# Designing a minibinder against HNH endonuclease

Target, HNH endonuclease: MNATDDGLEPLGEAPEVPAATVQLAERQTAGITAVRVLHRPTRYEYRGAPQYDCCHACSLMAAPRYVGYPCPTIRAIDEAGA

Starting binder: MLKELLELVEKLNKVFTKVMKLLIKEFEKAGPKSKDLLEKAKRIFENNQRDYRKVIRLSRKLS

Backbone model:
Amino acid sequence: MNATDDGLEPLGEAPEVPAATVQLAERQTAGITAVRVLHRPTRYEYRGAPQYDCCHACSLMAAPRYVGYPCPTIRAIDEAGA
Amino acid sequence: MLKELLELVEKLNKVFTKVMKLLIKEFEKAGPKSKDLLEKAKRIFENNQRDYRKVIRLSRKLS
Repeated sequence: MNATDDGLEPLGEAPEVPAATVQLAERQTAGITAVRVLHRPTRYEYRGAPQYDCCHACSLMAAPRYVGYPCPTIRAIDEAGA
Repeated sequence: MLKELLELVEKLNKVFTKVMKLLIKEFEKAGPKSKDLLEKAKRIFENNQRDYRKVIRLSRKLS
């Protein structure tokens, strides 16, 4: 054992690698979830509204056009199995 | 176990990068009105790729 207490194989016992991996997975999951919430299916109930589910975020960005659900973003998430 | 966690992150990274590339393309088409969102999306994408490469590099040192 050397003079530093972290000399036993810090890289092989580096707890920051599993923790960093967990943090990255959590951040990616939260981001994908937030995208799903933003791009949620929405049915508008006013006269003349589309009679199909619309993507909330895409329809806001494309206004006055409506974008049907599932939008390309949601389809990409679904195709990757998330 | 670290191996299973790395496999999960690899799968999540594929989804995340595909979604971010789509969002960036949409913001680029929207033009100047989305400039702030475009810059944020690019920064998020780049930070994710940097962190992903770091995790992969560190995991290879353990093998």

All structures and binding outcomes here are computed predictions, not measurements.

## Design 1: Phe16Leu and Asp51Trp

In the starting binder, our first baseline, Phe16 on helix 1 rests against target Gln28, and Asp51 on helix 2 forms a salt bridge with target Arg27. What do leucine and tryptophan do in their places?

Result: The pair is predicted to diminish binding, and no reliable complex emerges. Losing the charge pairing may contribute, but neither mutation is tested alone.

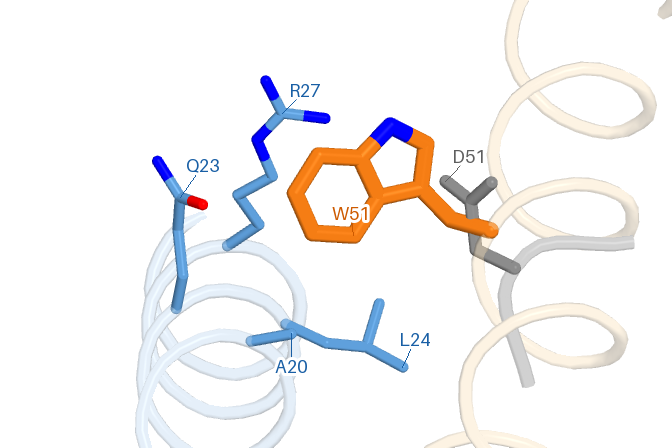
Asp51Trp near target Leu24 and Arg27, with the old side chain gray, the new one orange and target residues blue. Dashes in these pictures mark polar contacts in a single prediction; only those that persist from model to model count as bonds in the text.

## Design 2: Leu5Ala, Leu12Met and Leu23Phe

Along binder helix 1, Leu5 meets target Val22, Leu12 meets target Ala25 and Gln28, and Leu23 grazes target His39. What if they become alanine, methionine and phenylalanine?

Result: Predicted binding diminishes sharply, leaving no dependable bound structure. Alanine may leave a hydrophobic gap, though any of the three could be responsible.

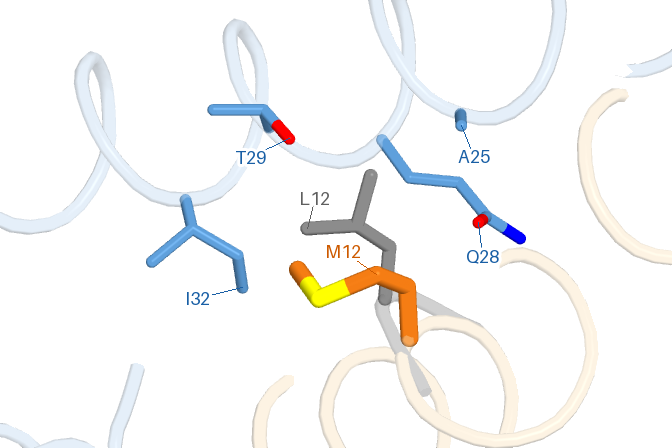
Leu12Met near target Ala25, Gln28 and Ile32.

## Design 3: Phe27Tyr

Phe27, late in binder helix 1, lies against target Met61. Does adding a hydroxyl to its ring matter?

Result: The mutation is predicted to boost binding and joins the baseline. Tyrosine keeps the same contact, and its polar tip may suit a partly exposed site.

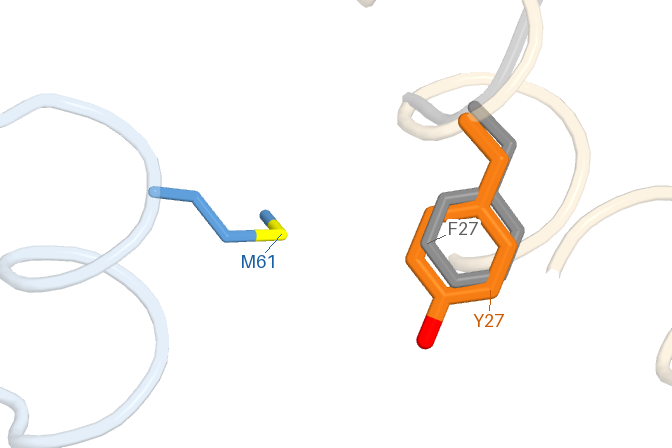
Phe27Tyr beside target Met61.

## Design 4: Asn13Ile

Asn13 on binder helix 1 hydrogen-bonds to target Gln28. How does nonpolar isoleucine fare here?

Result: It is predicted to diminish binding. Isoleucine only brushes target Gln28, so in this baseline it apparently gives up a hydrogen bond for little packing.

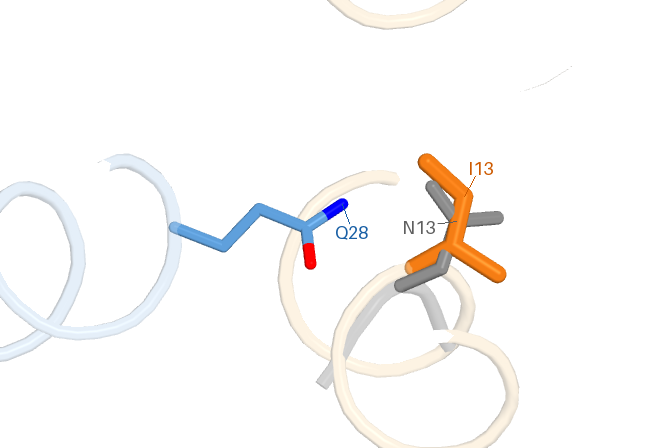
Asn13Ile beside target Gln28.

## Design 5: Phe16Lys

The binder's Phe16 ring covers target Gln28. What happens with a flexible, positively charged lysine instead?

Result: Binding is predicted to diminish greatly, and the binder cannot be placed reliably. The charge probably sits poorly between the target's positive Arg27 and hydrophobic Ile32.

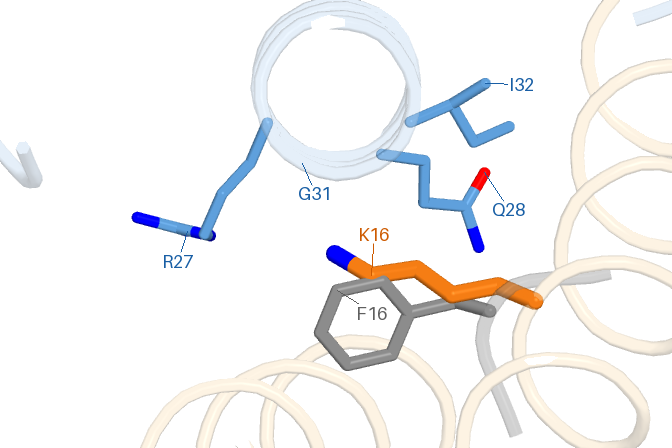
Phe16Lys near target Arg27, Gln28 and Ile32.

## Design 6: Met1Ser, Leu37Pro and Leu58Met

The binder's terminal Met1 and helix 2 residue Leu37 make no lasting target contact, while Leu58, farther along helix 2, touches target Val17. What follows from serine, proline and methionine, respectively?

Result: Together they boost predicted binding, and all three are carried forward. Met58 reaches target Glu16 as well as Val17, and binder Leu6 now meets target Thr21. Methionine's longer reach may help, but its contribution is not isolated.

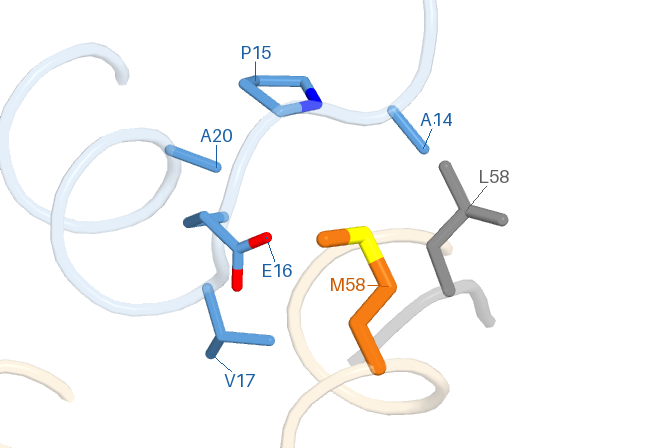
Leu58Met near target Glu16 and Val17.

## Design 7: Glu26Lys

Glu26 on binder helix 1 skims target Met61. What does reversing its charge do?

Result: The reversal is predicted to diminish binding. Lys26 packs against target Met61, while binder Leu6 loses target Thr21. A local gain may come at a cost elsewhere, though these contacts do not settle the cause.

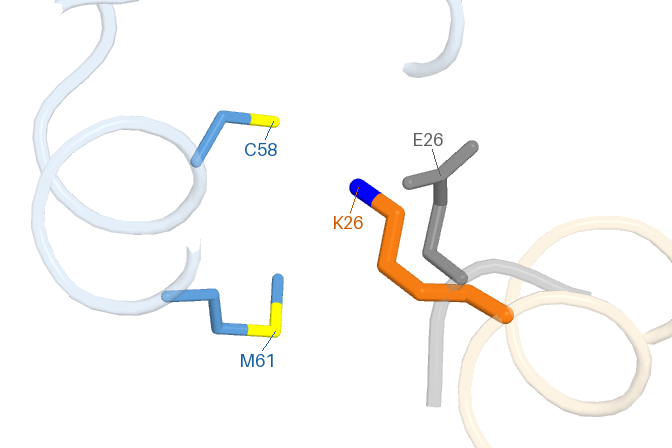
Glu26Lys near target Cys58 and Met61.

## Design 8: Leu2Tyr and Leu23Thr

On binder helix 1, Leu2 sits against target Val17 and Pro18, and Leu23 lightly touches target Val35, His39 and Thr73. How do tyrosine and threonine compare?

Result: Predicted binding is essentially unchanged, so the baseline stays. Tyr2 keeps leucine's contacts and adds packing and a hydrogen bond with target Thr21, while Thr23 makes no steady contact. Binder Leu5 replaces Leu6 against target Thr21, and binder Val15 gains target Ile77. Gains and losses may cancel.

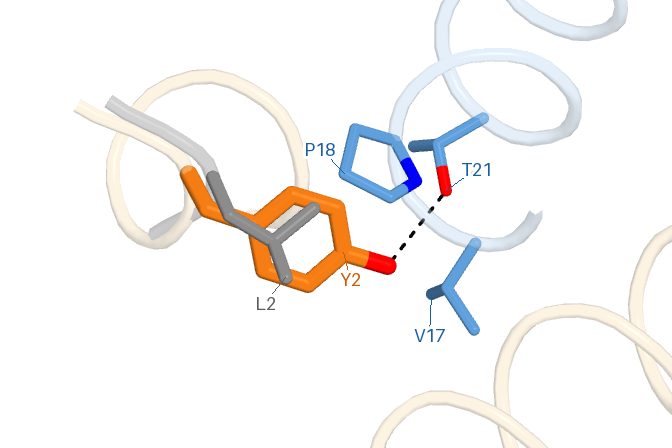
Leu2Tyr near target Val17, Pro18 and Thr21.

## Design 9: Lys18Arg

Lys18 on binder helix 1 leans on target Ala76, but in this baseline lacks its original salt bridge to target Glu79. Does a different positive side chain change anything?

Result: Arginine is predicted to boost binding and enters the baseline. It keeps the packing and forms the salt bridge, probably because its longer, broader charged end reaches the carboxylate more easily.

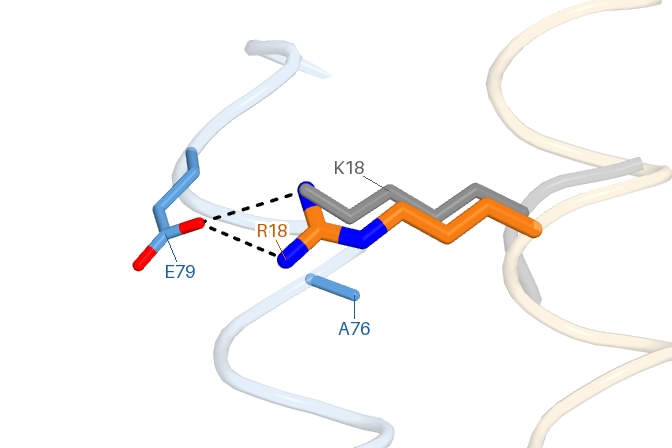
Lys18Arg beside target Ala76 and Glu79.

## Design 10: Phe16Thr, Leu23Met and Lys61Arg

Binder Phe16 contacts target Gln28, and binder Leu23 grazes target Val35, His39 and Thr73. Lys61 on binder helix 2 has no steady target partner. What if they become threonine, methionine and arginine?

Result: This design is predicted to diminish binding severely. Thr16 packs against target Gln28 and Ile32, and Met23 against target Val35, with further packing gained along helix 2. However, binder Asn13 and Asn48 both lose their hydrogen bonds to target Gln28, which may outweigh those gains.

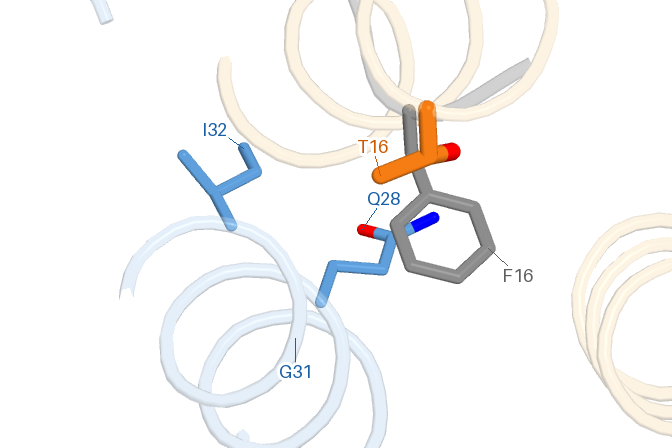
Phe16Thr near target Gln28, Gly31 and Ile32.

## Design 11: Leu22Ile

Leu22 on binder helix 1 just reaches target Pro72, Thr73 and Ala76. Does isoleucine, branched nearer the backbone, make a difference?

Result: Predicted binding holds about level, and the baseline keeps leucine. Ile22 settles against target Thr73 and binder Leu62 gains target Ala14, without evident benefit.

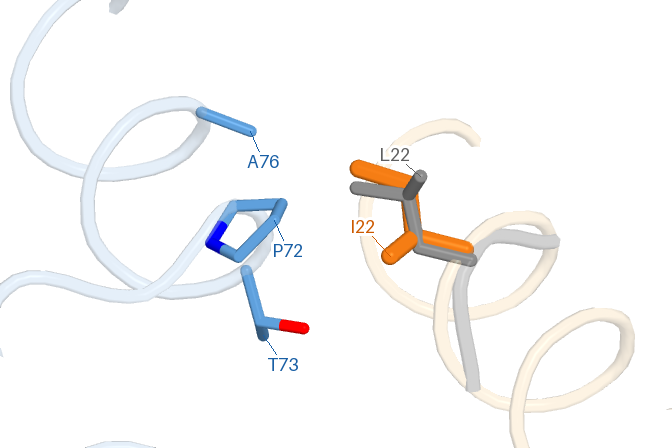
Leu22Ile near target Pro72, Thr73 and Ala76.

## Design 12: Leu12His, Arg18Phe and Glu26Met

In the binder, Leu12 lies against target Ala25 and Gln28, Arg18 engages target Ala76 and Glu79, and Glu26 brushes target Met61. What do histidine, phenylalanine and methionine bring?

Result: They greatly diminish predicted binding and yield no trustworthy complex. Burying polar histidine and removing the salt bridge are both plausible causes.

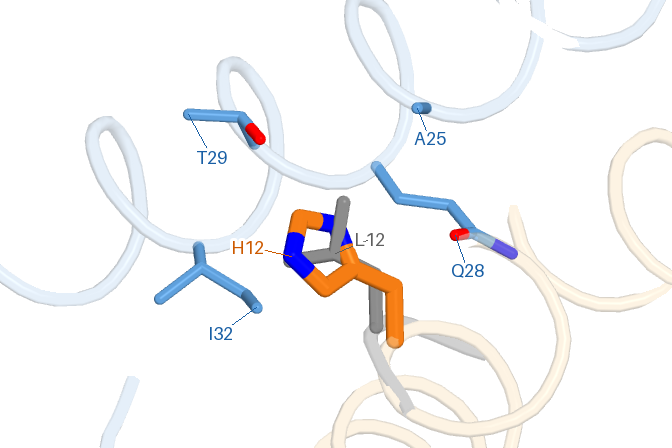
Leu12His near target Ala25, Gln28 and Ile32.

## Design 13: Asn13Ile and Phe16Thr

Binder Asn13 and Phe16, a helical turn apart, both meet target Gln28, by hydrogen bond and packing respectively. What happens when isoleucine and threonine arrive together?

Result: The pair is predicted to boost binding and becomes part of the baseline. Ile13 packs against target Gln28, while Thr16 hydrogen-bonds to that glutamine and packs against both it and target Ile32. Binder Asn48 gains a hydrogen bond to target Arg27.

The two positions appear to trade jobs, with threonine supplying the bond that isoleucine cannot make. That could explain why Asn13Ile fares differently alone in design 4.

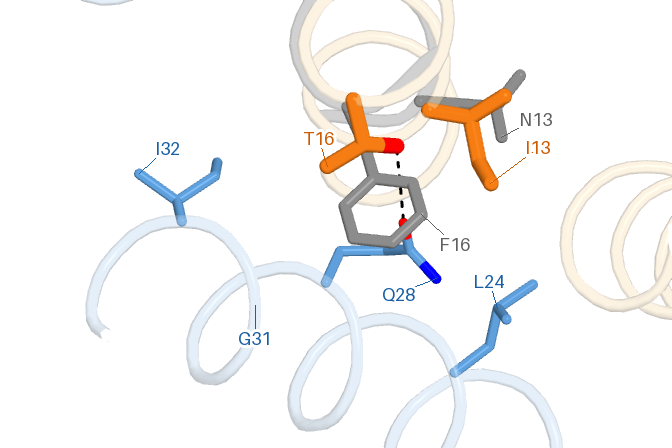
Asn13Ile and Phe16Thr near target Leu24, Gln28 and Ile32.

## Design 14: Leu22Ile

Binder Leu22 still only skims target Pro72, Thr73 and Ala76. How does isoleucine do in the new baseline?

Result: Binding is again predicted to stay about the same, and the mutation is not kept. Ile22 meets target Thr73 and binder Val15 gains target Ala82, contacts that seem to add little.

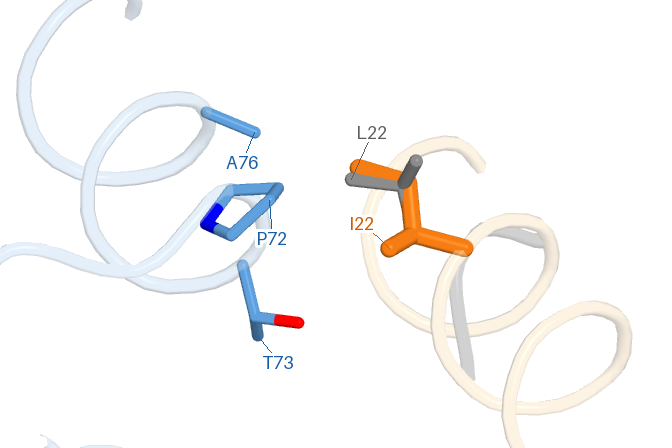
Leu22Ile beside target Pro72, Thr73 and Ala76.

## Design 15: Leu23Met and Ser34Gly

Binder Leu23 lightly touches target Val35, His39 and Thr73, while Ser34 in the binder's loop has no lasting target contact. What is the effect of methionine and glycine?

Result: Predicted binding diminishes steeply. Met23 keeps the same faint contacts, and Gly34 grazes target Met61. On binder helix 2, Asn48 loses its hydrogen bonds to target Arg27 and Gln28, and Asp51 replaces Tyr52 against target Leu24. Either a looser loop or the longer side chain might shift that helix.

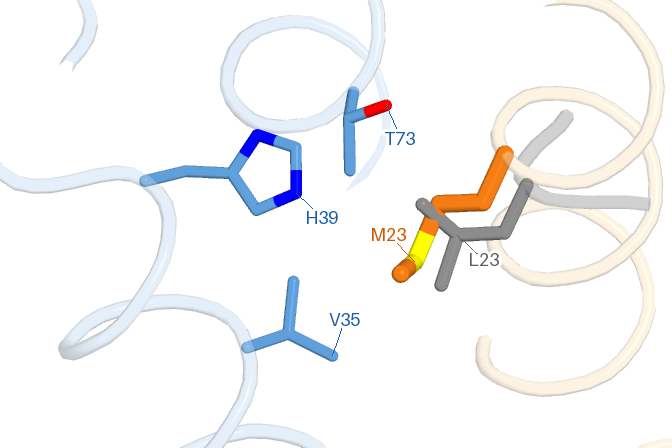
Leu23Met near target Val35, His39 and Thr73.

## Design 16: Leu5Ala and Tyr52Met

Binder Leu5 rests on target Val22, and Tyr52 on binder helix 2 covers target Leu24. How do alanine and methionine serve instead?

Result: The mutations are predicted to diminish binding strongly, with no reliable bound arrangement. Both reduce side-chain bulk, so lost hydrophobic packing is a likely cause.

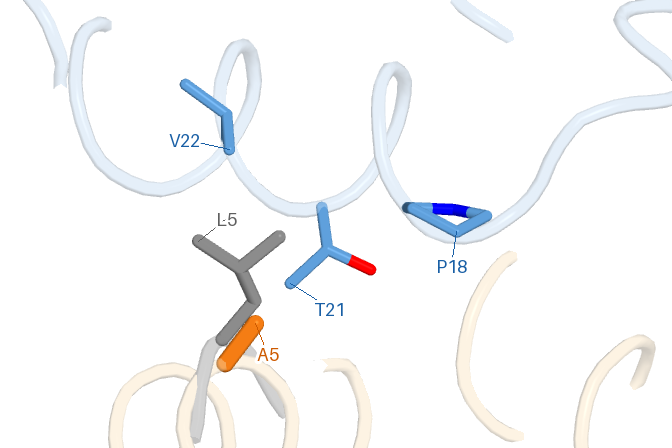
Leu5Ala near target Pro18, Thr21 and Val22.

## Design 17: Arg18Lys

Binder Arg18 touches target Ala76 and pairs with target Glu79. What does returning to lysine do now?

Result: Although the charge is preserved, predicted binding diminishes sharply, and no dependable complex forms. As in design 9, arginine's reach and shape seem to matter.

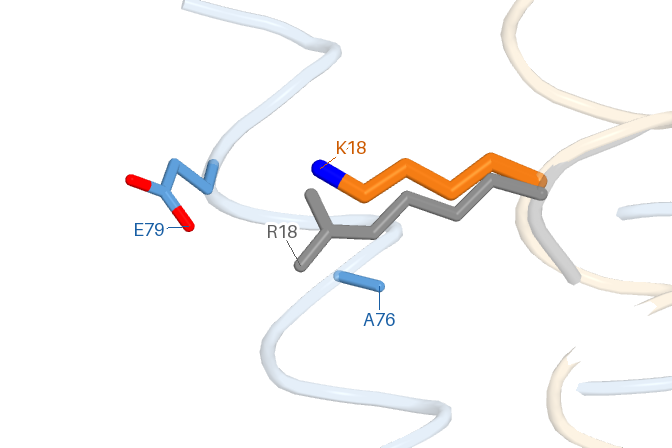
Arg18Lys beside target Ala76 and Glu79.

## What the target wants from a binder

Design 13 is the best overall and is predicted to bind far better than the start. It carries Met1Ser, Asn13Ile, Phe16Thr, Lys18Arg, Phe27Tyr, Leu37Pro and Leu58Met.

Final binder: SLKELLELVEKLIKVTTRVMKLLIKEYEKAGPKSKDPLEKAKRIFENNQRDYRKVIRMSRKLS

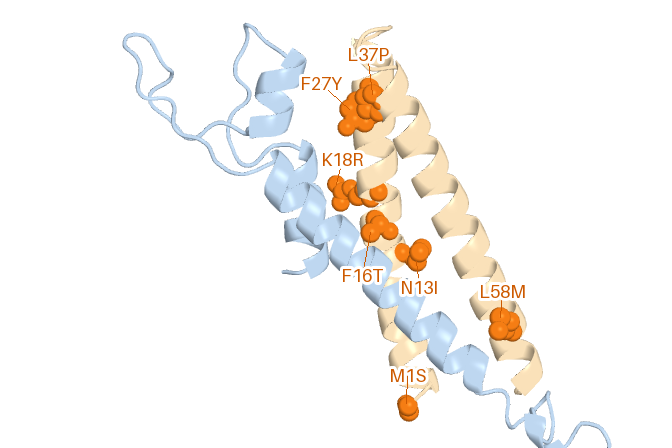
The final complex, with the target pale blue, the binder pale orange and side chains that differ from the start as orange spheres.

The predictions favor hydrophobic cover for the target helix from Val17 to Ala25, supplied by binder Leu2, Leu5, Val9, Leu12, Tyr52, Val55, Met58 and Leu62. Target Gln28 is best served by both packing and hydrogen bonds, from binder Ile13, Thr16 and Asn48. Binder Val15 and Val19 add nonpolar contact around target Ile77, and tyrosine is preferred to phenylalanine at binder position 27, against target Met61.

They also favor complementary charges: binder Asp51 faces target Arg27, and arginine outperforms lysine at binder position 18, opposite target Glu79.

The predictions disfavor lysine at binder position 16 and removing hydrogen bonds to target Gln28 without replacing them. Shrinking binder Leu5, replacing Leu12, or putting methionine or phenylalanine at position 23 also looks risky, though those mutations appear only in combination with others.